Scientist: The target is a nucleotidyltransferase from an Acidobacteriota bacterium.

Target sequence: MDRDEMLRAFRAFESEGLEYVLIGATAMGFHGLVRATEDIDLLVRASEQNIERLRQAFRKAYASDPHIDDIQSTDLLGDYPVVRYYPPSGDLFFDVMTRIGEVASFDTVEAEVKEVEGIHVRVATPEALYLLKRDTVRPLDRSDAAALRERFNLKDNK

Starting minibinder: QNIEYFRLAEGVPASFVEIDENGKLDLDIDNYDPEQENEPVIFEYDVDSDILYVYKGGKRAKVVIARKLLESLIDKLYIVRISQ

A model of the two together, with the target as the first chain:
């Protein structure tokens, strides 16, 4: 993971006031469960205003491209609430999502703020990450849930 | 309308491409599942909008500003253009 590219993106998210929670493998890394990944998973508030903030943040962090307008709230509010963005430069890519199945959205996933080099990153808590991974059918996600449960002494009754 | 179609190159397992129920794309060349060996995977690239759609198992993923990804998949010989 290119640290400077990652921090440039999160600075832009903060600067534009993007309403998001960092989830997935990169979020686990912020909690000390380091995984090799170039994927940034963002759970964002499902509103046109927030999606415009996301587009403006990407334009700030990366070269402006009119095709970024194809990140649309109509896609993200539909049957497939995930859009993958591959920036025209750098090594990272982003999965932007408004919900995860029927169980999670921006409003339901608990987050905490991590500060890195003066940049504030909203990261899903270990318990929130555990709950997101616990109910998956994917074996690797269940392994991650077990690691989170052990490291953070989490309970299943929530 | 300027649409290019691609398929997995010969020898690339269908399990290289996974799409979850939400449309999240996962590409992992080391992911091998023989139960998926005959699963069709189609890549649909809109040249004018730079949008890539990936279809597998009745699910769809959307990638915007997709040219860099598409060129990488071609250069690594993971996909090939379906005839024109």

All structures and binding effects here are predicted by computation, not measured.

What happens with Leu25Glu and Lys62Trp in the binder?

Colleague: The mutant is predicted to bind far more weakly, with no reliable placement on the target. In the parent, strand residues Leu25 and Lys62 both make backbone hydrogen bonds to target Arg84. Lys62 also forms a salt bridge with target Asp75 and hydrogen-bonds to the Asp70 backbone. Tryptophan cannot supply that charge, though either mutation could be responsible.

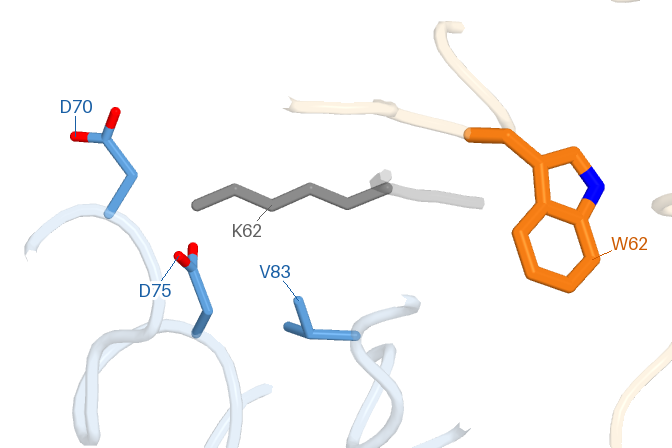
Lys62Trp, laid onto the parent's pose near target Asp70, Asp75 and Val83, with the old side chain gray, the new one orange and target residues blue. In every panel, a dashed line is a polar contact in that particular model; the text follows the consensus of the predictions, so the two can differ.

Scientist: How about Asn22Gln with Leu25Tyr?

Colleague: It comes out far behind in the prediction, and its position is uncertain. The parent's loop residue Asn22 touches target Pro81 and Ile100 and hydrogen-bonds to the Gly101 backbone, while Leu25 rests against target Arg84. Both replacements are larger and might not fit.

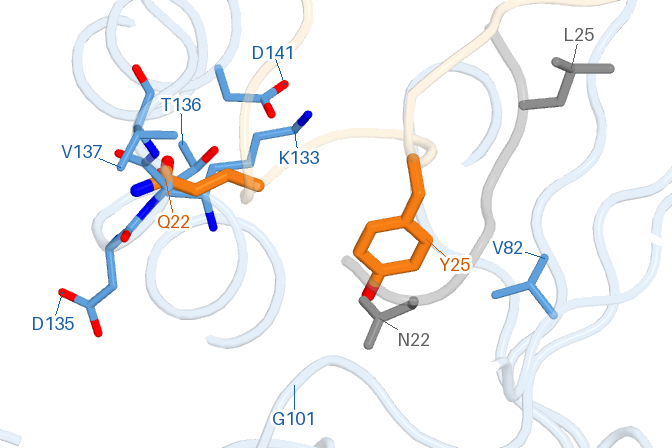
Asn22Gln and Leu25Tyr, laid onto the parent's pose, with target residues including Val82, Gly101 and Val137.

Scientist: And Ile51Asp with Val63Glu?

Colleague: That pair is predicted to be strongly deleterious, leaving no trustworthy pose. Both sites are on binder strands: Ile51 lies against target Asp70, and Val63 against target Arg84 and Tyr86. Aspartate could repel Asp70, and glutamate gives up a compact, nonpolar surface.

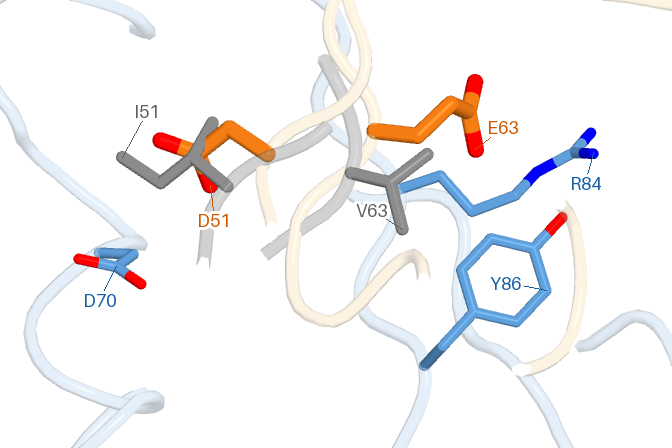
Val63Glu and Ile51Asp with target Asp70, Arg84 and Tyr86.

Scientist: What if Val63Glu comes with Lys62Asn?

Colleague: Predicted binding is again much weaker, without a dependable arrangement. Asparagine cannot reproduce the salt bridge to target Asp75. Glutamate might seem a natural partner for target Arg84, but neither mutant carrying it suggests a benefit.

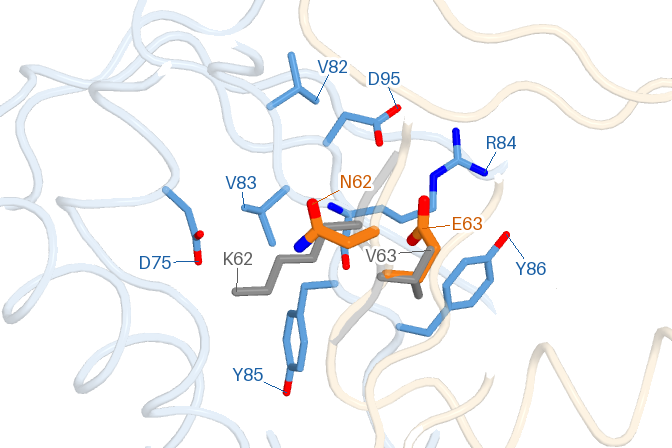
Lys62Asn and Val63Glu, laid onto the parent's pose, with target residues including Asp75, Arg84 and Tyr86.

Scientist: Where does Leu25His plus Gly58Ser land?

Colleague: Far behind in the prediction, with its placement unresolved. The parent's Gly58, in a loop, hydrogen-bonds through its backbone to target Tyr80. Serine may restrict the backbone angles that glycine allows, while histidine puts a polar ring where leucine meets target Arg84.

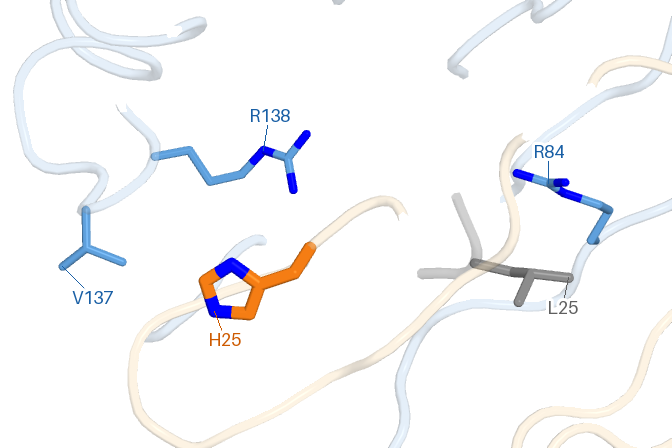
Leu25His, laid onto the parent's pose near target Arg84, Val137 and Arg138.

Scientist: What about Leu25Trp and Ile51Lys?

Colleague: They are predicted to be strongly deleterious, and no convincing complex emerges. Lysine could in principle pair with target Asp70, but it sacrifices isoleucine's branched shape, which suits a strand. Tryptophan may also be too bulky beside target Arg84.

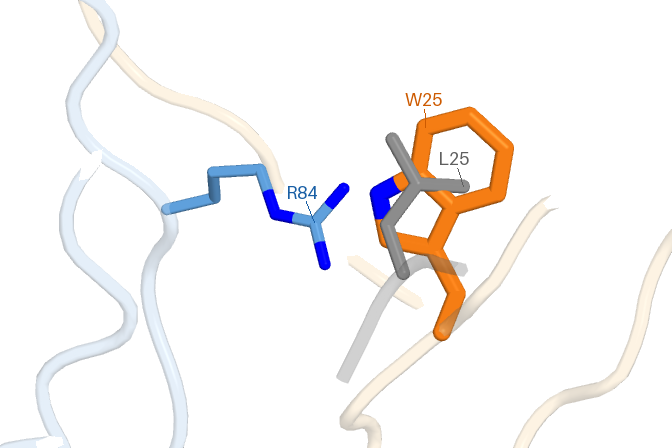
Leu25Trp with target Arg84.

Scientist: And Leu25Arg with Arg60Tyr?

Colleague: This mutant is predicted to bind much more weakly, also without a settled pose. It brings a positive charge toward target Arg84 and removes the strand arginine that lies against target Tyr80. Such varied replacements of Leu25 suggest it is sensitive, though each comes with another mutation.

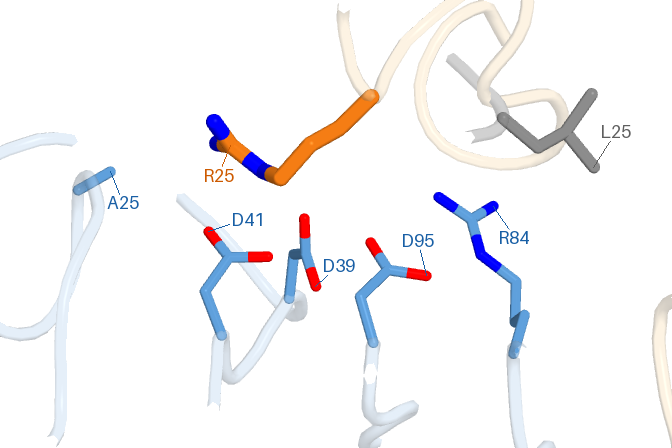
Leu25Arg, laid onto the parent's pose, with target residues including Asp39, Asp41, Arg84 and Asp95.

Scientist: What do Gln36Glu and Leu77Gly do?

Colleague: The mutant is predicted to bind far more tightly and becomes the parent. Both sites are in loops, and neither has a lasting target contact before or after. Elsewhere, binder Asp50 gains a hydrogen bond to target His67 as binder Ser49 loses one. Binder Val64 exchanges target Ile71 and Val83 for His67, and binder Ile65 reaches target Tyr86. These shifts don't clearly explain so large a gain; an indirect effect on the binder's fold is possible.

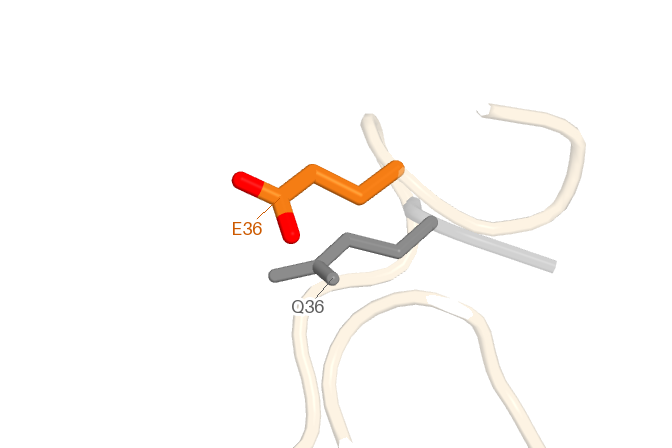
Gln36Glu, with no target residue close enough to be drawn.

Scientist: On that parent, how do Asp50Leu and Lys62Arg fare?

Colleague: They come out far behind in the prediction. Leucine at strand position 50 still touches target His67 but loses the hydrogen bond. Arg62 keeps the bonds to target Asp75 and Arg84 and reaches Tyr80, yet loses the bond to the Asp70 backbone. Positive charge alone may not be enough there, although Asp50Leu could share the blame.

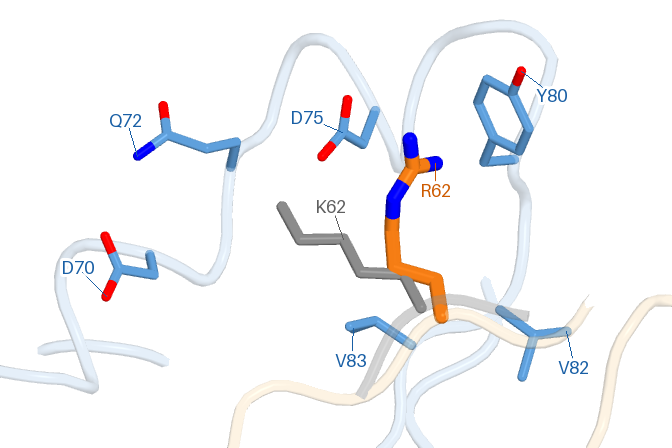
Lys62Arg with target residues including Asp70, Asp75 and Tyr80.

Scientist: What about Leu25Ile and Leu69Val?

Colleague: Together they are predicted to be deleterious. Ile25 preserves the contacts with target Arg84, and Val69, in the binder's helix, still meets target Tyr86. Other contacts come and go, with binder Lys24 losing target Met97. The contacts give no clear cause, but branching nearer the backbone may alter the fit.

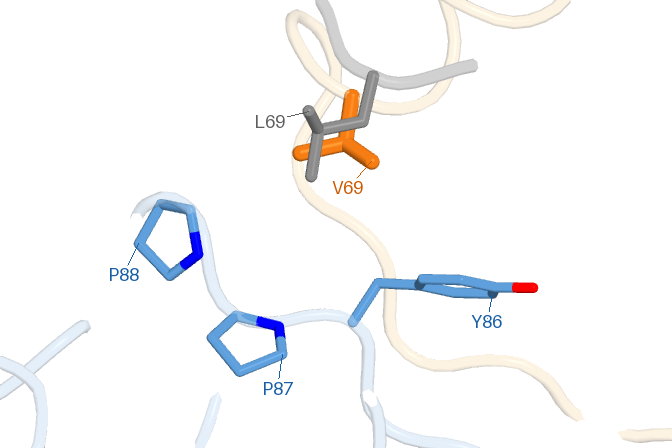
Leu69Val with target Tyr86, Pro87 and Pro88.

Scientist: And Leu27Asp with Leu69Tyr?

Colleague: That mutant is predicted to bind more weakly. Strand residue Leu27 only grazes target Arg84 and Tyr86, whereas aspartate forms a salt bridge with Arg84. Tyr69 stays against target Tyr86, but binder Asp50 loses target His67. The new charge pair may not repay the cost of shedding water or disturbing nearby packing.

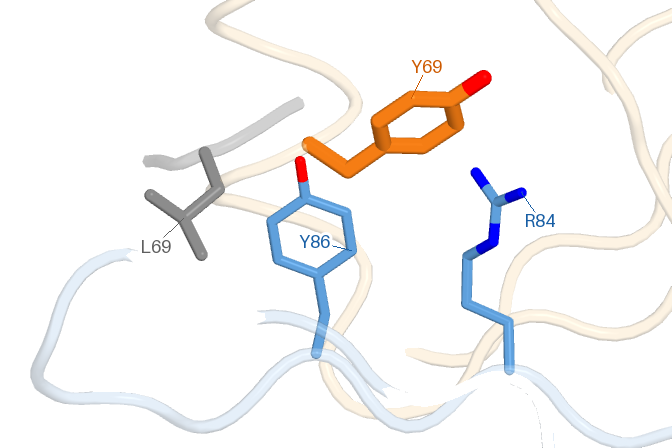
Leu69Tyr with target Arg84 and Tyr86, the parent laid onto the mutant's pose.

Scientist: How does Asp26Ile with Lys59Arg compare?

Colleague: It comes out behind in the prediction. Isoleucine still touches target Arg138 but gives up the salt bridge made by strand residue Asp26. Lys59 only brushes target Tyr80, and arginine there finds no lasting partner. The lost salt bridge is a plausible cause, alongside binder Leu25 losing its packing against target Arg84.

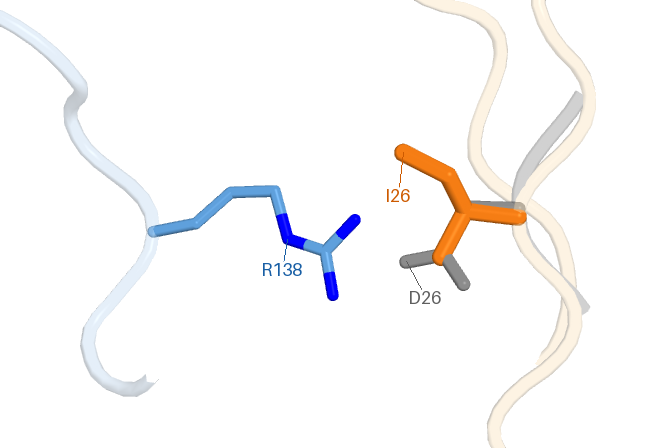
Asp26Ile with target Arg138.

Scientist: What comes of Ile51Thr and Val63Leu?

Colleague: Much weaker binding is predicted. Threonine loses the contact with target Asp70, while Leu63 still meets target Arg84 and Tyr86. Binder Lys24 and Arg60 gain salt bridges to target Asp39 and Asp79, but binder Asn22, Lys24 and Leu25 all lose some packing. Close fit may matter more here than added charge pairs.

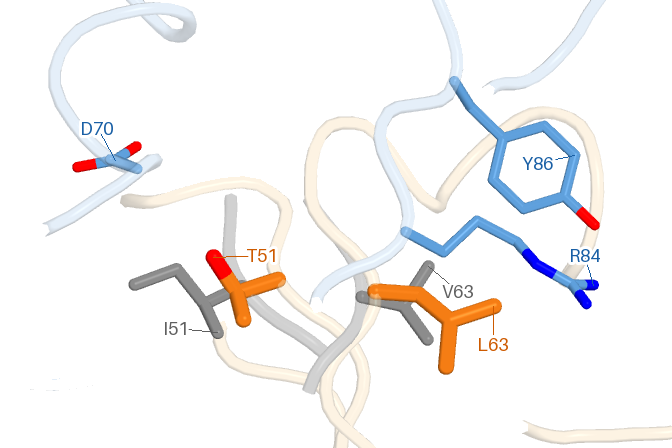
Val63Leu and Ile51Thr with target Asp70, Arg84 and Tyr86.

Scientist: And Lys24Arg with Arg60Asn?

Colleague: The pair is predicted to be strongly deleterious. Strand residue Lys24 pairs with target Asp41 and lies against Val82, Asp95 and Met97. Arginine adds salt bridges to Asp39 and Asp95 but loses Met97. Asn60 hydrogen-bonds to target Tyr80, giving up Arg60's packing there and its salt bridge to target Asp75 in this parent. Binder Lys62 also loses its bond to target Asp70. The losses apparently outweigh the additions.

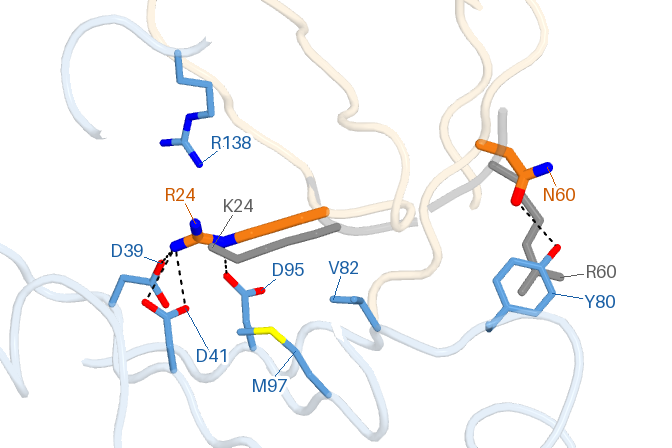
Lys24Arg and Arg60Asn with target residues including Asp39, Asp41, Tyr80, Asp95 and Met97.

Scientist: What about Lys59Arg with Val63Thr?

Colleague: It comes out far behind in the prediction. Position 59 stays marginal to target Tyr80, and Thr63 keeps valine's contacts with target Arg84 and Tyr86. Elsewhere the contacts reshuffle, with binder Leu25 losing its packing against Arg84. Threonine resembles valine in shape, so covering its hydroxyl may be costly, though Lys59Arg could contribute.

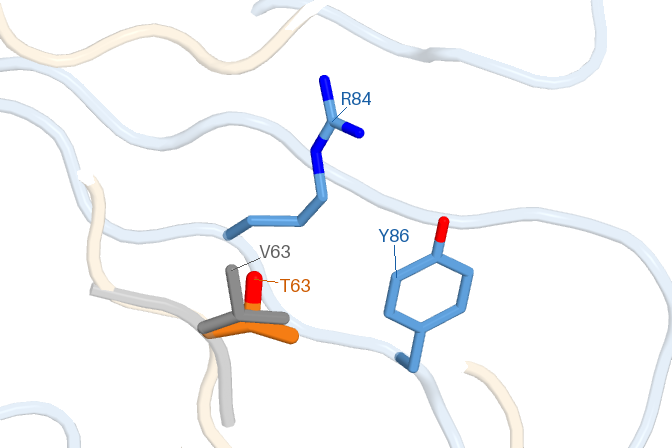
Val63Thr with target Arg84 and Tyr86.

Scientist: How do Asn38Asp and Ile65Gly fare?

Colleague: This mutant is predicted to bind more tightly and takes over as the parent. Loop position 38 has no lasting target contact either way. Ile65, also in a loop, rests against target Tyr86, whereas glycine only skims Tyr86 and His67. Binder Glu21 gains contact with target Gly101, Asn22 hydrogen-bonds to target Arg99, and Val64 regains target Val83, although Asp50 loses its hydrogen bond to target His67. Glycine may let the adjoining strand settle, but the mutations' effects cannot be separated.

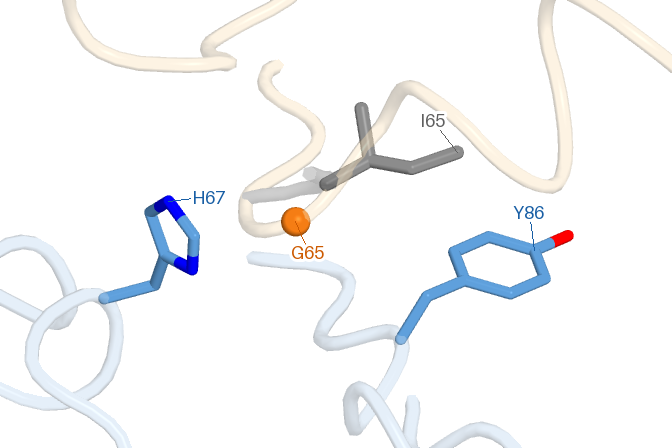
Ile65Gly with target His67 and Tyr86.

Scientist: From there, what about Leu25Ala and Arg60Tyr?

Colleague: They are predicted to be deleterious. Alanine keeps the backbone hydrogen bond to target Arg84 but loses leucine's packing. Tyrosine stays against target Tyr80 but cannot form the salt bridge to Asp75. Binder Lys24 also loses its salt bridge to target Asp95. Each mutation removes an interaction, so both may contribute.

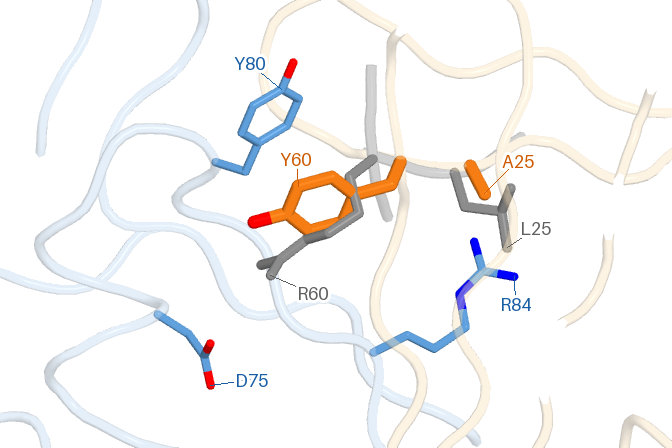
Arg60Tyr and Leu25Ala with target Asp75, Tyr80 and Arg84.

Scientist: And Glu21Gln with Asn22Glu?

Colleague: The pair is predicted to be neutral, so the parent stays. Gln21 leaves target Gly101 and only brushes Asp79 and Tyr80. Glu22 keeps the contact with target Pro81 and the bond to the Gly101 backbone, but loses the bond to Arg99. Binder Lys24 loses its salt bridge to target Asp95. This loop seems tolerant, which hints that Leu25Tyr mattered more than Asn22Gln earlier.

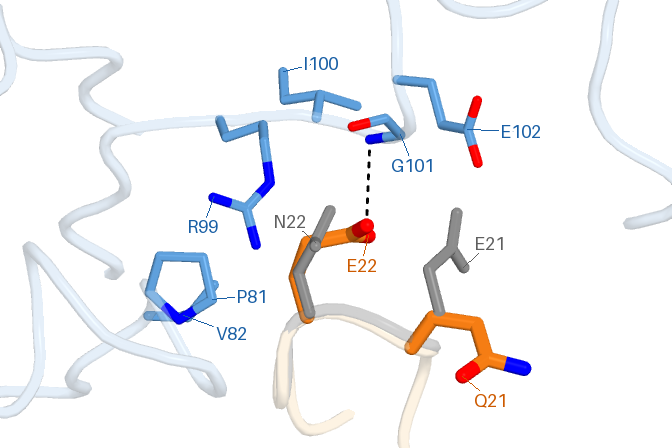
Asn22Glu and Glu21Gln with target residues including Pro81, Arg99 and Gly101.

Scientist: Which design is best overall?

Colleague: The one carrying Gln36Glu, Leu77Gly, Asn38Asp and Ile65Gly. It is predicted to bind far more tightly than the starting design, with a confidently modelled interface.

Final sequence: QNIEYFRLAEGVPASFVEIDENGKLDLDIDNYDPEEEDEPVIFEYDVDSDILYVYKGGKRAKVVGARKLLESLIDKGYIVRISQ

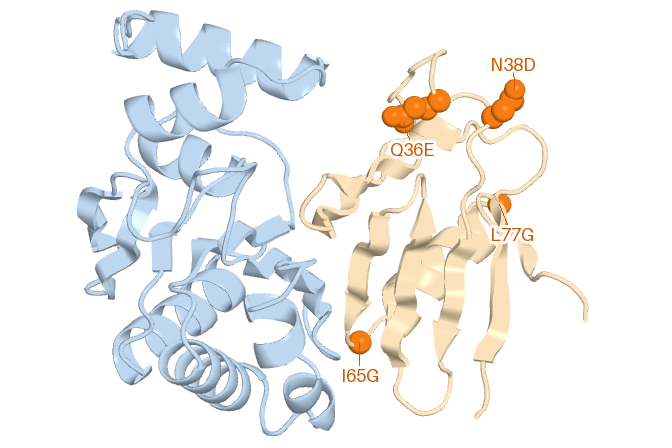
The final complex, target pale blue and binder pale orange, with side chains that differ from the start as orange spheres.

Scientist: So what does this target want from a binder?

Colleague: The predictions favor a binder strand, Lys62 through Val64, that pairs backbone to backbone with target Arg84 and Tyr86. Nonpolar side chains of modest size surround it: Leu25 against target Arg84, Val63 against Arg84 and Tyr86, Val64 against Val83 and Tyr85, Leu69 against Tyr86, and Ile51 against Asp70.

They also favor particular charge pairs: binder Lys62 and Arg60 with target Asp75, Lys24 with target Asp41 and Asp95, and Asp26 with target Arg138.

Since all mutations come in pairs, these single-site preferences are inferences. The predictions argue against bulky or charged replacements at binder position 25, polar ones at 51 and 63, and trading close packing for extra salt bridges. Even conservative swaps among these residues accompany weaker predicted binding. The favored changes are instead acidic residues and glycines in binder loops, mostly away from direct contact, with the central strands left intact.